The binder covers a mostly helical surface of an acyltransferase, where a run of exposed hydrophobic side chains is bordered by positive charges and neighbouring loops.

Target: MTAIFPDVPFLMRLRGALYTLFVPKNKCGKNFQVSSNVVIKGVEYLFVGNDVYIGPNCVILLRNSLVLQDEVMIAPNCVIADGNHGLSGGSYRYAKGNNGPIFIGKGSWIAANCVILHTTKIGESTVIGAGSVISGDFKSNSIYVSHKPKKL

Starting binder: SLSIDTIDDLIDALHEEGPSDELFIELARQVKNLAEEYPDDADLDEDVRQVLEELAAAARERGLSEETVEILEDAIYN

The predicted pose of the binder on its target:
């Protein structure tokens, strides 16, 4: 029998537990589910509520703070980065940049292929539509969409 | 049938007590049992291998016994 489900819930719970082994128990809730091919760097900056889901192929790079409140759902192929590079001597590669906290409120849904940049606050029960690149403040109980393609 | 209650109990123990040699070995066994229930699922097989690799890496980081690490690494491909 061939299954098309790429992630079994208990494998995702086990992966979530392994990613947060070094995170204090008061900073990681129950039933943290992490899909396949997820990268989390800087896990000491992570706070995860209950029943949080991270979809496959997400990349999370932390230097400051990421809060995922209860029932936050991150769809596939998202990038969350709370820092960047600056410029030194004409080069960005090794230069220190800015960082700032990222907060995603309870029950919010980040759709596929989103990029969440440093200094972002997303309210509760809010949708960030697929393909969005965002920073700044987003109100609760809202649906934000990316620009639609133009017909020529 | 897969012992879903057993895996959930082991994950709870991981949260409450932290990693240990016996817990990691038993987790690896239960994850391998899952793969055996769906032998033709290549995507599941790859996910199982990745989880076993992550488990072995965590065992090294936490300083679990060399015997445990060897058992976990053996489980990745056998």
């Amino acid at each position: 029998m061939t299954a098309i489900f790429p992630d079994v819930p208990f494998l995702m719970r086990l992966r979530g537990a392994l990613y947060t082994l070094f995170v204090p128990k008061n900073k990681c809730g129950k039933n943290f589910q992490v899909s396949s091919n997820v990268v989390i760097k800087g896990v000491e900056y992570l706070f995860v509520g209950n029943d949080v889901y991270i979809g496959p192929n997400c990349v999370i790079l932390l230097r400051n703070s990421l809060v995922l409140q209860d029932e936050v759902m991150i769809a596939p192929n998202c990038v969350i980065a709370d820092g960047n590079h600056g410029l030194s001597g004409g080069s960005y590669r090794y230069a220190k940049g800015n960082n700032g906290p990222i907060f995603i409120g309870k029950g919010s849904w980040i759709a596929a292929n989103c990029v969440i940049l440093h200094t972002t606050k997303i309210g509760e029960s809010t949708v960030i539509g697929a393909g969005s690149v965002i920073s700044g403040d987003f109100k609760s109980n809202s649906i934000y969409v990316s620009h639609k393609p133009k017909k020529l | 049938s897969l012992s879903i209650d057993t895996i959930d109990d082991l994950i709870d123990a991981l949260h409450e007590e932290g990693p240990s040699d016996e817990l990691f070995i038993e987790l690896a066994r239960q994850v391998k049992n899952l793969a055996e229930e769906y032998p033709d699922d290549a995507d599941l097989d790859e996910d199982v291998r990745q989880v076993l690799e992550e488990l072995a890496a965590a065992a090294r980081e936490r300083g679990l016994s060399e015997e445990t690490v060897e058992i976990l690494e053996d489980a990745i491909y056998n």

All structures here are computed, and every effect on binding is a prediction drawn from scoring those models, with nothing measured.

The target's hydrophobic run consists of F10, L11, L14, A17, L18, L21 and F22, with R13 and R15 alongside. The binder, 78 residues long, meets it with three helices. At the start, helix 1 lies against target F10, R13, L14, A17 and L21, helix 2 against F10, L11 and L14, and helix 3 against L14, L18 and F22. Binder D8 and E54 form salt bridges with target R13 and R15, respectively. Substitutions are always in the binder, and each variant is built on, and compared with, the running best.

## Variant 1: V48->H

V48->H leaves predicted binding essentially unchanged. This helix 3 position only grazes target L11, whether it holds valine or histidine. Binder D47 picks up a contact with L11, to no evident benefit. A side chain so marginal to the interface probably has little to gain or lose, and the starting design remains the running best.

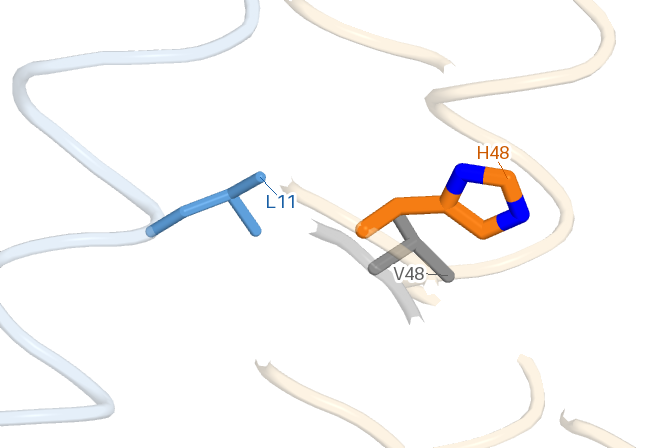
V48->H beside target L11, with the old side chain in gray, the new one in orange and target residues in blue. The close-ups each come from a single predicted structure, whose polar contacts are dashed; only those that persist from model to model count as bonds in the text.

## Variant 2: L34->V

L34->V brings a large predicted gain. In helix 2, the leucine touches target F10 and L11. The shorter valine keeps only F10, while binder V51 now reaches L11. One reading is that leucine crowds this spot, and trimming it lets the neighbouring helix settle against the target. V34 is carried forward.

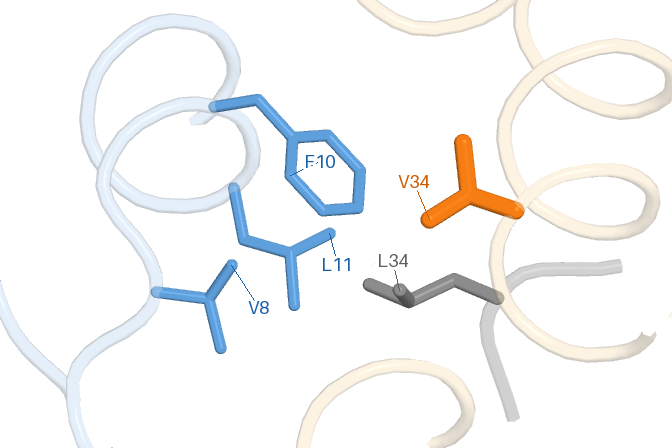
L34->V with target V8, F10 and L11.

## Variant 3: L55->E

With L55->E, predicted binding is sharply reduced. The helix 3 leucine rests against target L18, whereas the glutamate variant cannot be placed on the target with any confidence, so its contacts are unknown. The likely cause is the cost of burying a carboxylate against a hydrocarbon side chain, which offers nothing to replace the water it loses. L55 stays.

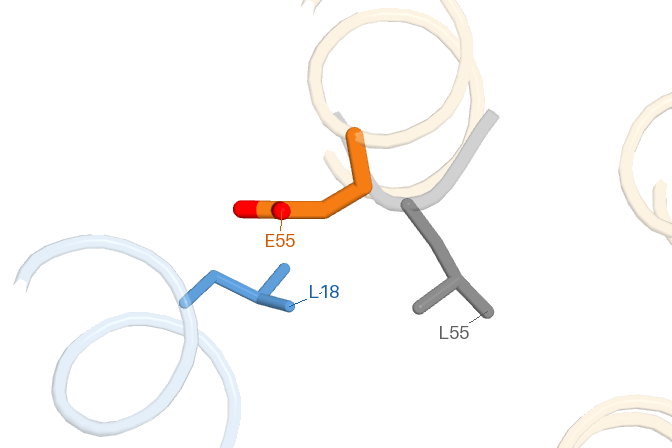
L55->E near target L18, with the variant laid onto the earlier design's pose.

## Variant 4: E61->F

E61->F is inferior by the score. Both side chains lie against target F22 from helix 3. Pairing two aromatic rings looks attractive, but phenylalanine finds no additional partner, and the contacts do not explain the loss. The substitution is dropped.

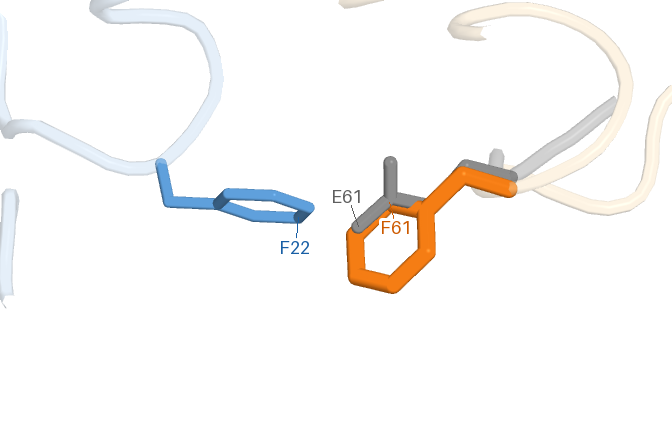
E61->F next to target F22.

## Variant 5: V34->A

V34->A makes no real difference to predicted binding. Alanine still touches target F10, as valine does. Since both small residues do well where leucine does less well, avoiding bulk seems to matter more here than the exact shape. The running best keeps V34.

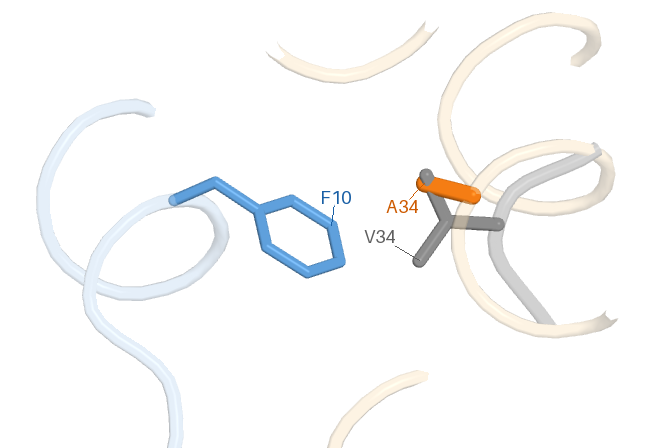
V34->A next to target F10.

## Variant 6: I4->E/E54->L/E61->H

Together, I4->E/E54->L/E61->H give a predicted gain. In helix 1, position 4 gives up its contact with target F10. Binder V34 also leaves that ring, while L27, Q30 and V31 of helix 2 close around it. L54 cannot form the glutamate's salt bridge, but it still lies along target R15 and adds Y19. H61 retains the contact with target F22.

The stem of an arginine is a usable nonpolar surface, which may be why leucine can stand in for a charged partner. No one substitution can be credited, however, and all three enter the running best.

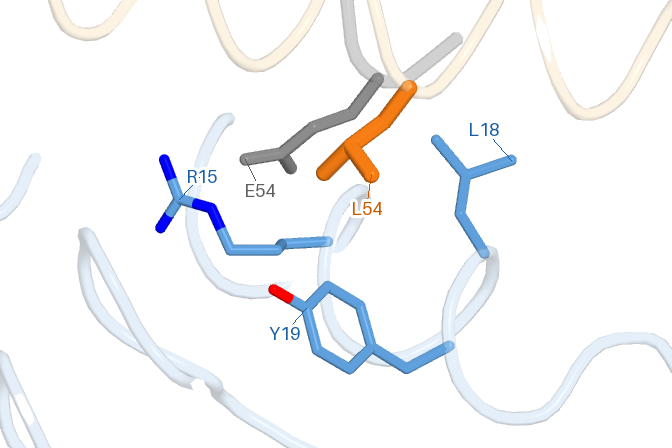
E54->L with target R15, L18 and Y19.

## Variant 7: L54->Y

A large predicted loss follows L54->Y. Tyrosine keeps the contact with target R15 but loses the one with Y19. Its long, rigid ring probably fits poorly in a space that leucine can occupy while touching both. L54 is retained.

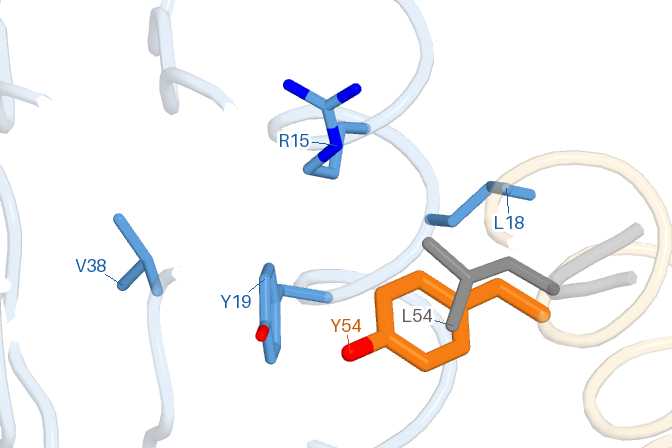
L54->Y among target R15, L18, Y19 and V38.

## Variant 8: I11->T

I11->T improves predicted binding. In helix 1, isoleucine touches target R13 and L14, and threonine touches only R13. Elsewhere, binder L10 gains target F10, binder F24 gains L21 and binder D47 gains S36, while binder P19 and R62 lose L21 and F22, respectively.

Threonine keeps the branched shape but is smaller and more polar, which may suit the arginine's surroundings and let the helices reseat. T11 joins the running best.

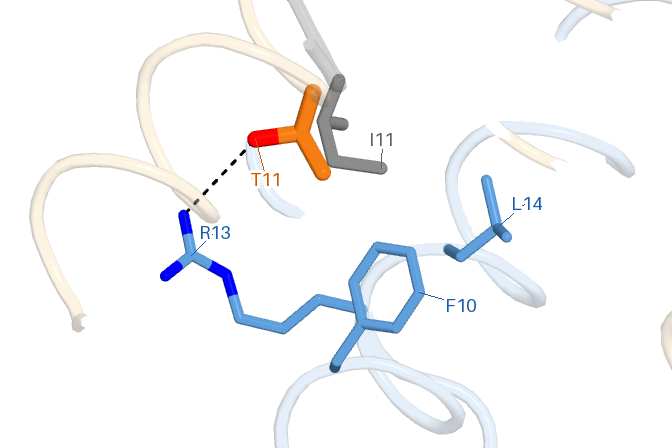
I11->T with target F10, R13 and L14.

## Variant 9: L14->M/F24->W/L54->I

The combination L14->M/F24->W/L54->I is far inferior by the score. Binder M14 keeps target L21 but loses A17, and W24 touches L21 as phenylalanine does. In the running best, binder L54 by now spans target R15, L18, Y19 and F22; isoleucine misses F22. Binder L10 and Q30 also release target F10, and T11 releases R13.

New polar contacts appear, a salt bridge from binder D12 to target K30 and hydrogen bonds from binder H15 to target T20. They apparently cannot offset the poorer packing, though the blame cannot be assigned to one substitution. None is kept.

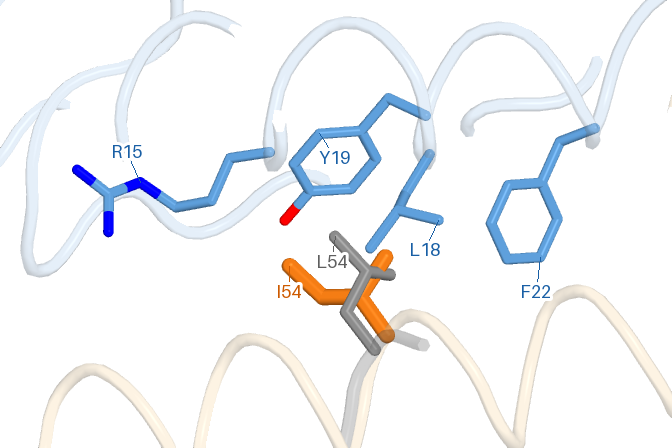
L54->I with target R15, L18, Y19 and F22.

## Variant 10: L44->M

Predicted binding holds steady with L44->M. Either side chain, in helix 3, only brushes target V8 and L11. Exchanging similar hydrophobic residues at the rim changes little, and L44 remains.

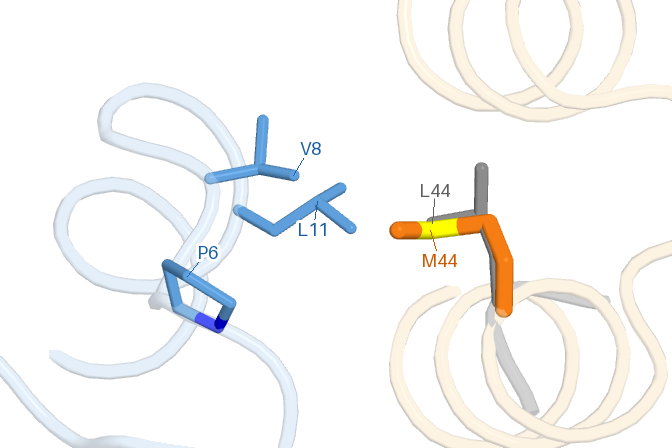
L44->M near target P6, V8 and L11.

## Variant 11: D8->E/V31->L/Q50->E

D8->E/V31->L/Q50->E scores about level with the running best. E8 preserves the salt bridge to target R13 and also reaches F10. Position 31 trades target F10 and L11 for L14, and E50 turns a faint contact with target N37 into a hydrogen bond to its backbone.

Binder E4, H15 and P19 gain contacts, while binder L2, I7 and L10 lose some. The interface seems rearranged to no net advantage, and the set is not adopted.

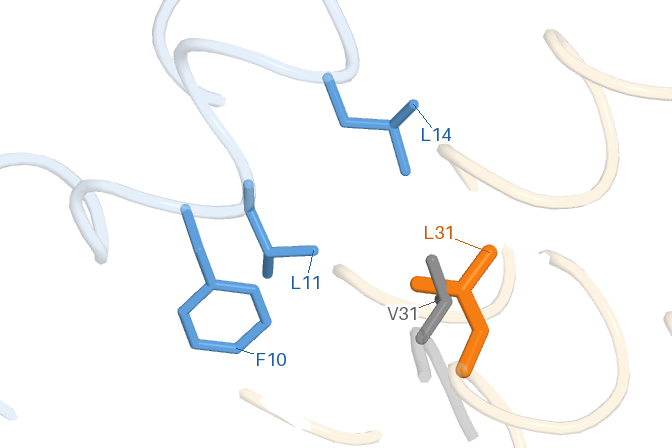
V31->L with target F10, L11 and L14.

## Variant 12: E17->Y

E17->Y produces a predicted loss. Neither residue at this binder loop position makes a lasting contact with the target, so the contacts offer no explanation. Losing a negative charge near a positively charged surface is one possibility, but it is untested. E17 stays.

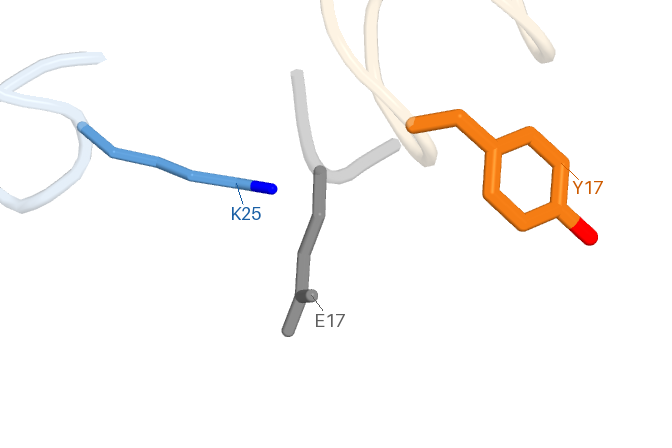
E17->Y shown with target K25.

## Variant 13: H61->D

H61->D reduces predicted binding. Histidine lies against target F22, which the short aspartate hardly reaches. Binder L54 loses F22 too, and binder F24 and D47 lose target L21 and S36. In exchange, binder D12 pairs with target K30, P19 touches L21 and Q50 hydrogen-bonds to N37.

Leaving F22 less covered is a plausible cause. Coverage cannot be the whole story, since phenylalanine at position 61 touches F22 and still falls behind glutamate. H61 is kept.

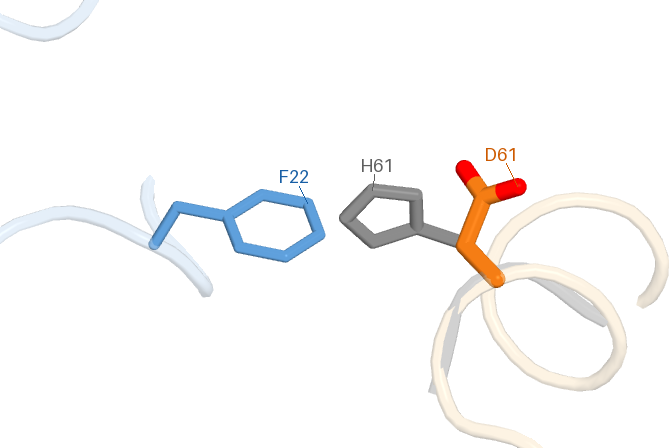
H61->D beside target F22, with the old binder laid onto the new pose.

## Variant 14: D8->S/L14->I/Q30->R

D8->S/L14->I/Q30->R yields neither a clear predicted gain nor a loss. S8 replaces the salt bridge to target R13 with a hydrogen bond. Binder I14 keeps target A17 and L21, and R30 lies against target F10 as glutamine does. Binder T11 and P19 add contacts with A17 and L21, respectively.

Each substituted position keeps its partners, which may explain the tolerance, although opposing effects could cancel. The running best stands.

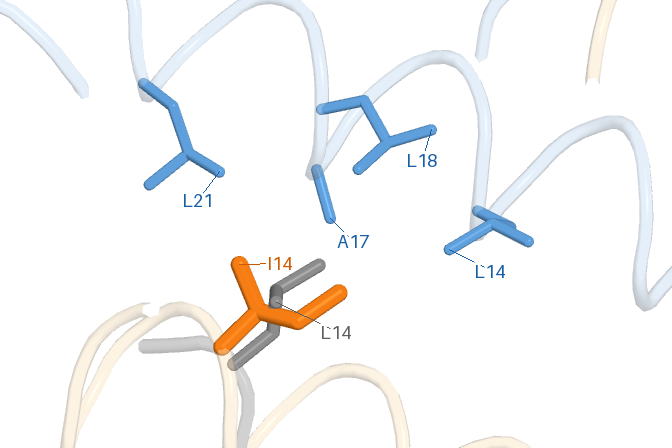
L14->I with target L14, A17, L18 and L21.

## Variant 15: L10->S

By the score, L10->S is inferior. The helix 1 leucine touches target F10, and serine has no stable partner on the target. Binder T11 and L14 also lose target R13 and A17, while binder Q50 gains a hydrogen bond to N37. A small polar residue probably both uncovers the ring and loosens the seating of helix 1. L10 is retained.

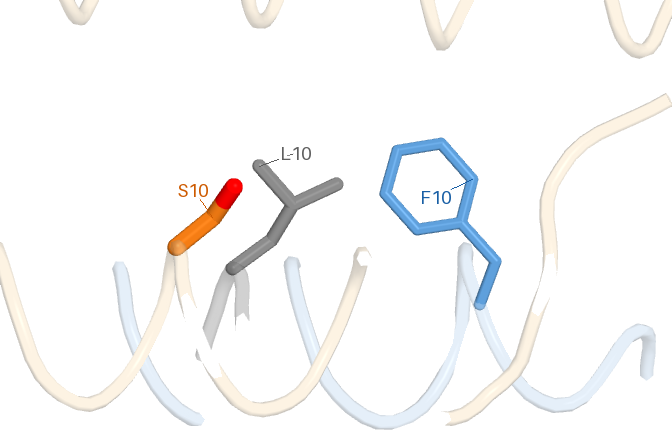
L10->S beside target F10.

## Variant 16: D43->E

D43->E has no appreciable effect on predicted binding. In helix 3, aspartate skims target F5 and glutamate skims A3. The charge is the same and both contacts are marginal, so there is little to distinguish them. D43 stays.

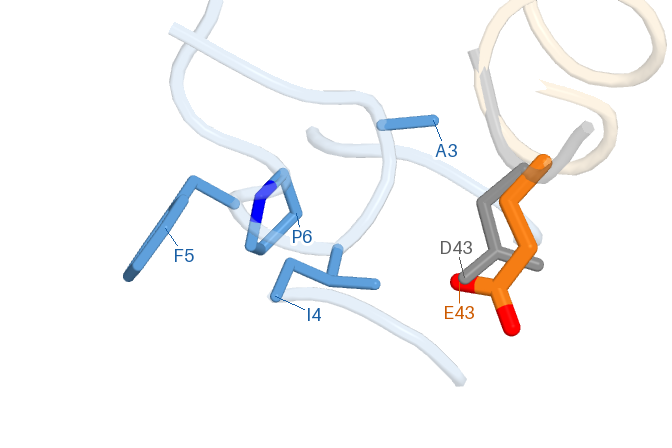
D43->E near target A3, I4, F5 and P6.

## Variant 17: E17->D/F24->A/A58->L

E17->D/F24->A/A58->L causes a large predicted loss. D17 comes just within reach of target K25, and A24 forfeits the phenylalanine's contact with L21. In helix 3, A58 touches only target F22, whereas leucine meets L18, L21 and F22. Binder R62 gains a hydrogen bond to the backbone of target L21, and binder V51 loses L11.

Removing the ring may leave a gap, or the larger residue at 58 may prop helix 3 out of place. The variant cannot separate these effects, and it is discarded.

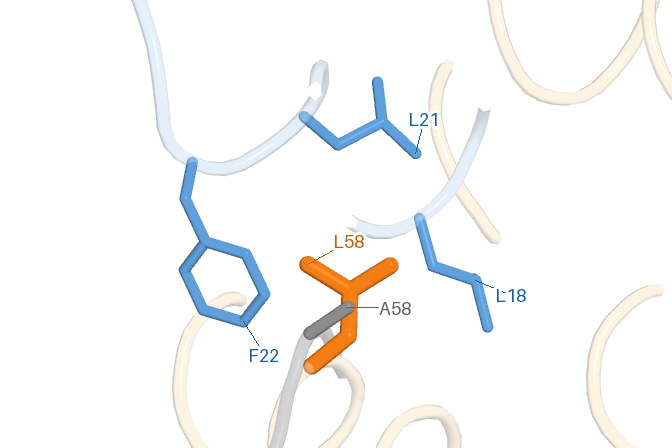
A58->L with target L18, L21 and F22.

## What the target asks of a binder

The best design overall is variant 8, which carries I4->E/I11->T/L34->V/E54->L/E61->H. It is far superior to the start by the score, and its interface is modelled with confidence.

Final binder: SLSEDTIDDLTDALHEEGPSDELFIELARQVKNVAEEYPDDADLDEDVRQVLELLAAAARHRGLSEETVEILEDAIYN

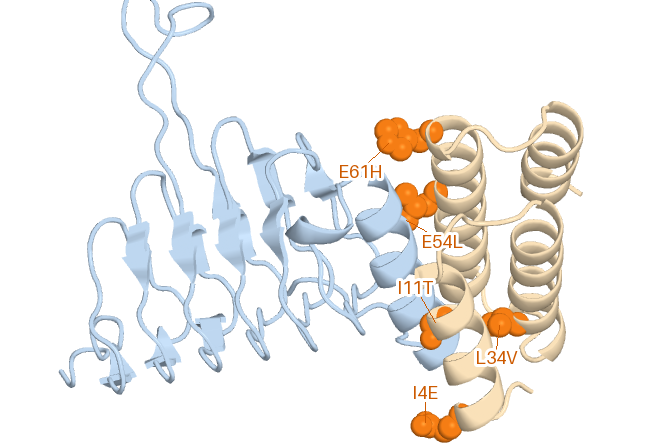
The whole final complex, with the target in pale blue, the binder in pale orange and side chains that differ from the start as orange spheres.

The predictions favor a closely fitted nonpolar cover for the target's hydrophobic run. Target F10 is surrounded by binder L2, I7, L10, L27, Q30 and V31, and leucine is preferred to serine at position 10. Binder L55 covers target L18, while binder L54 spans R15, L18, Y19 and F22. Leucine is the favored choice at both. Binder L14 and F24 meet target L21, and binder A58 and H61 meet F22, although of these only position 61 is tested alone.

Smaller side chains are favored at two sites: valine or alanine at binder position 34, and threonine at 11, beside target R13. Binder D8 and D47 form salt bridges with target R13 and R15, though serine at 8 is tolerated in combination. The rim positions 43, 44 and 48 appear indifferent to the changes tried.

The predictions argue against a negative charge at binder position 55, tyrosine at 54 or 17, and phenylalanine or aspartate at 61. They also give no reason to add bulk or polar contacts for their own sake, since several variants gain hydrogen bonds or salt bridges and still lose predicted binding as their nonpolar packing is disturbed.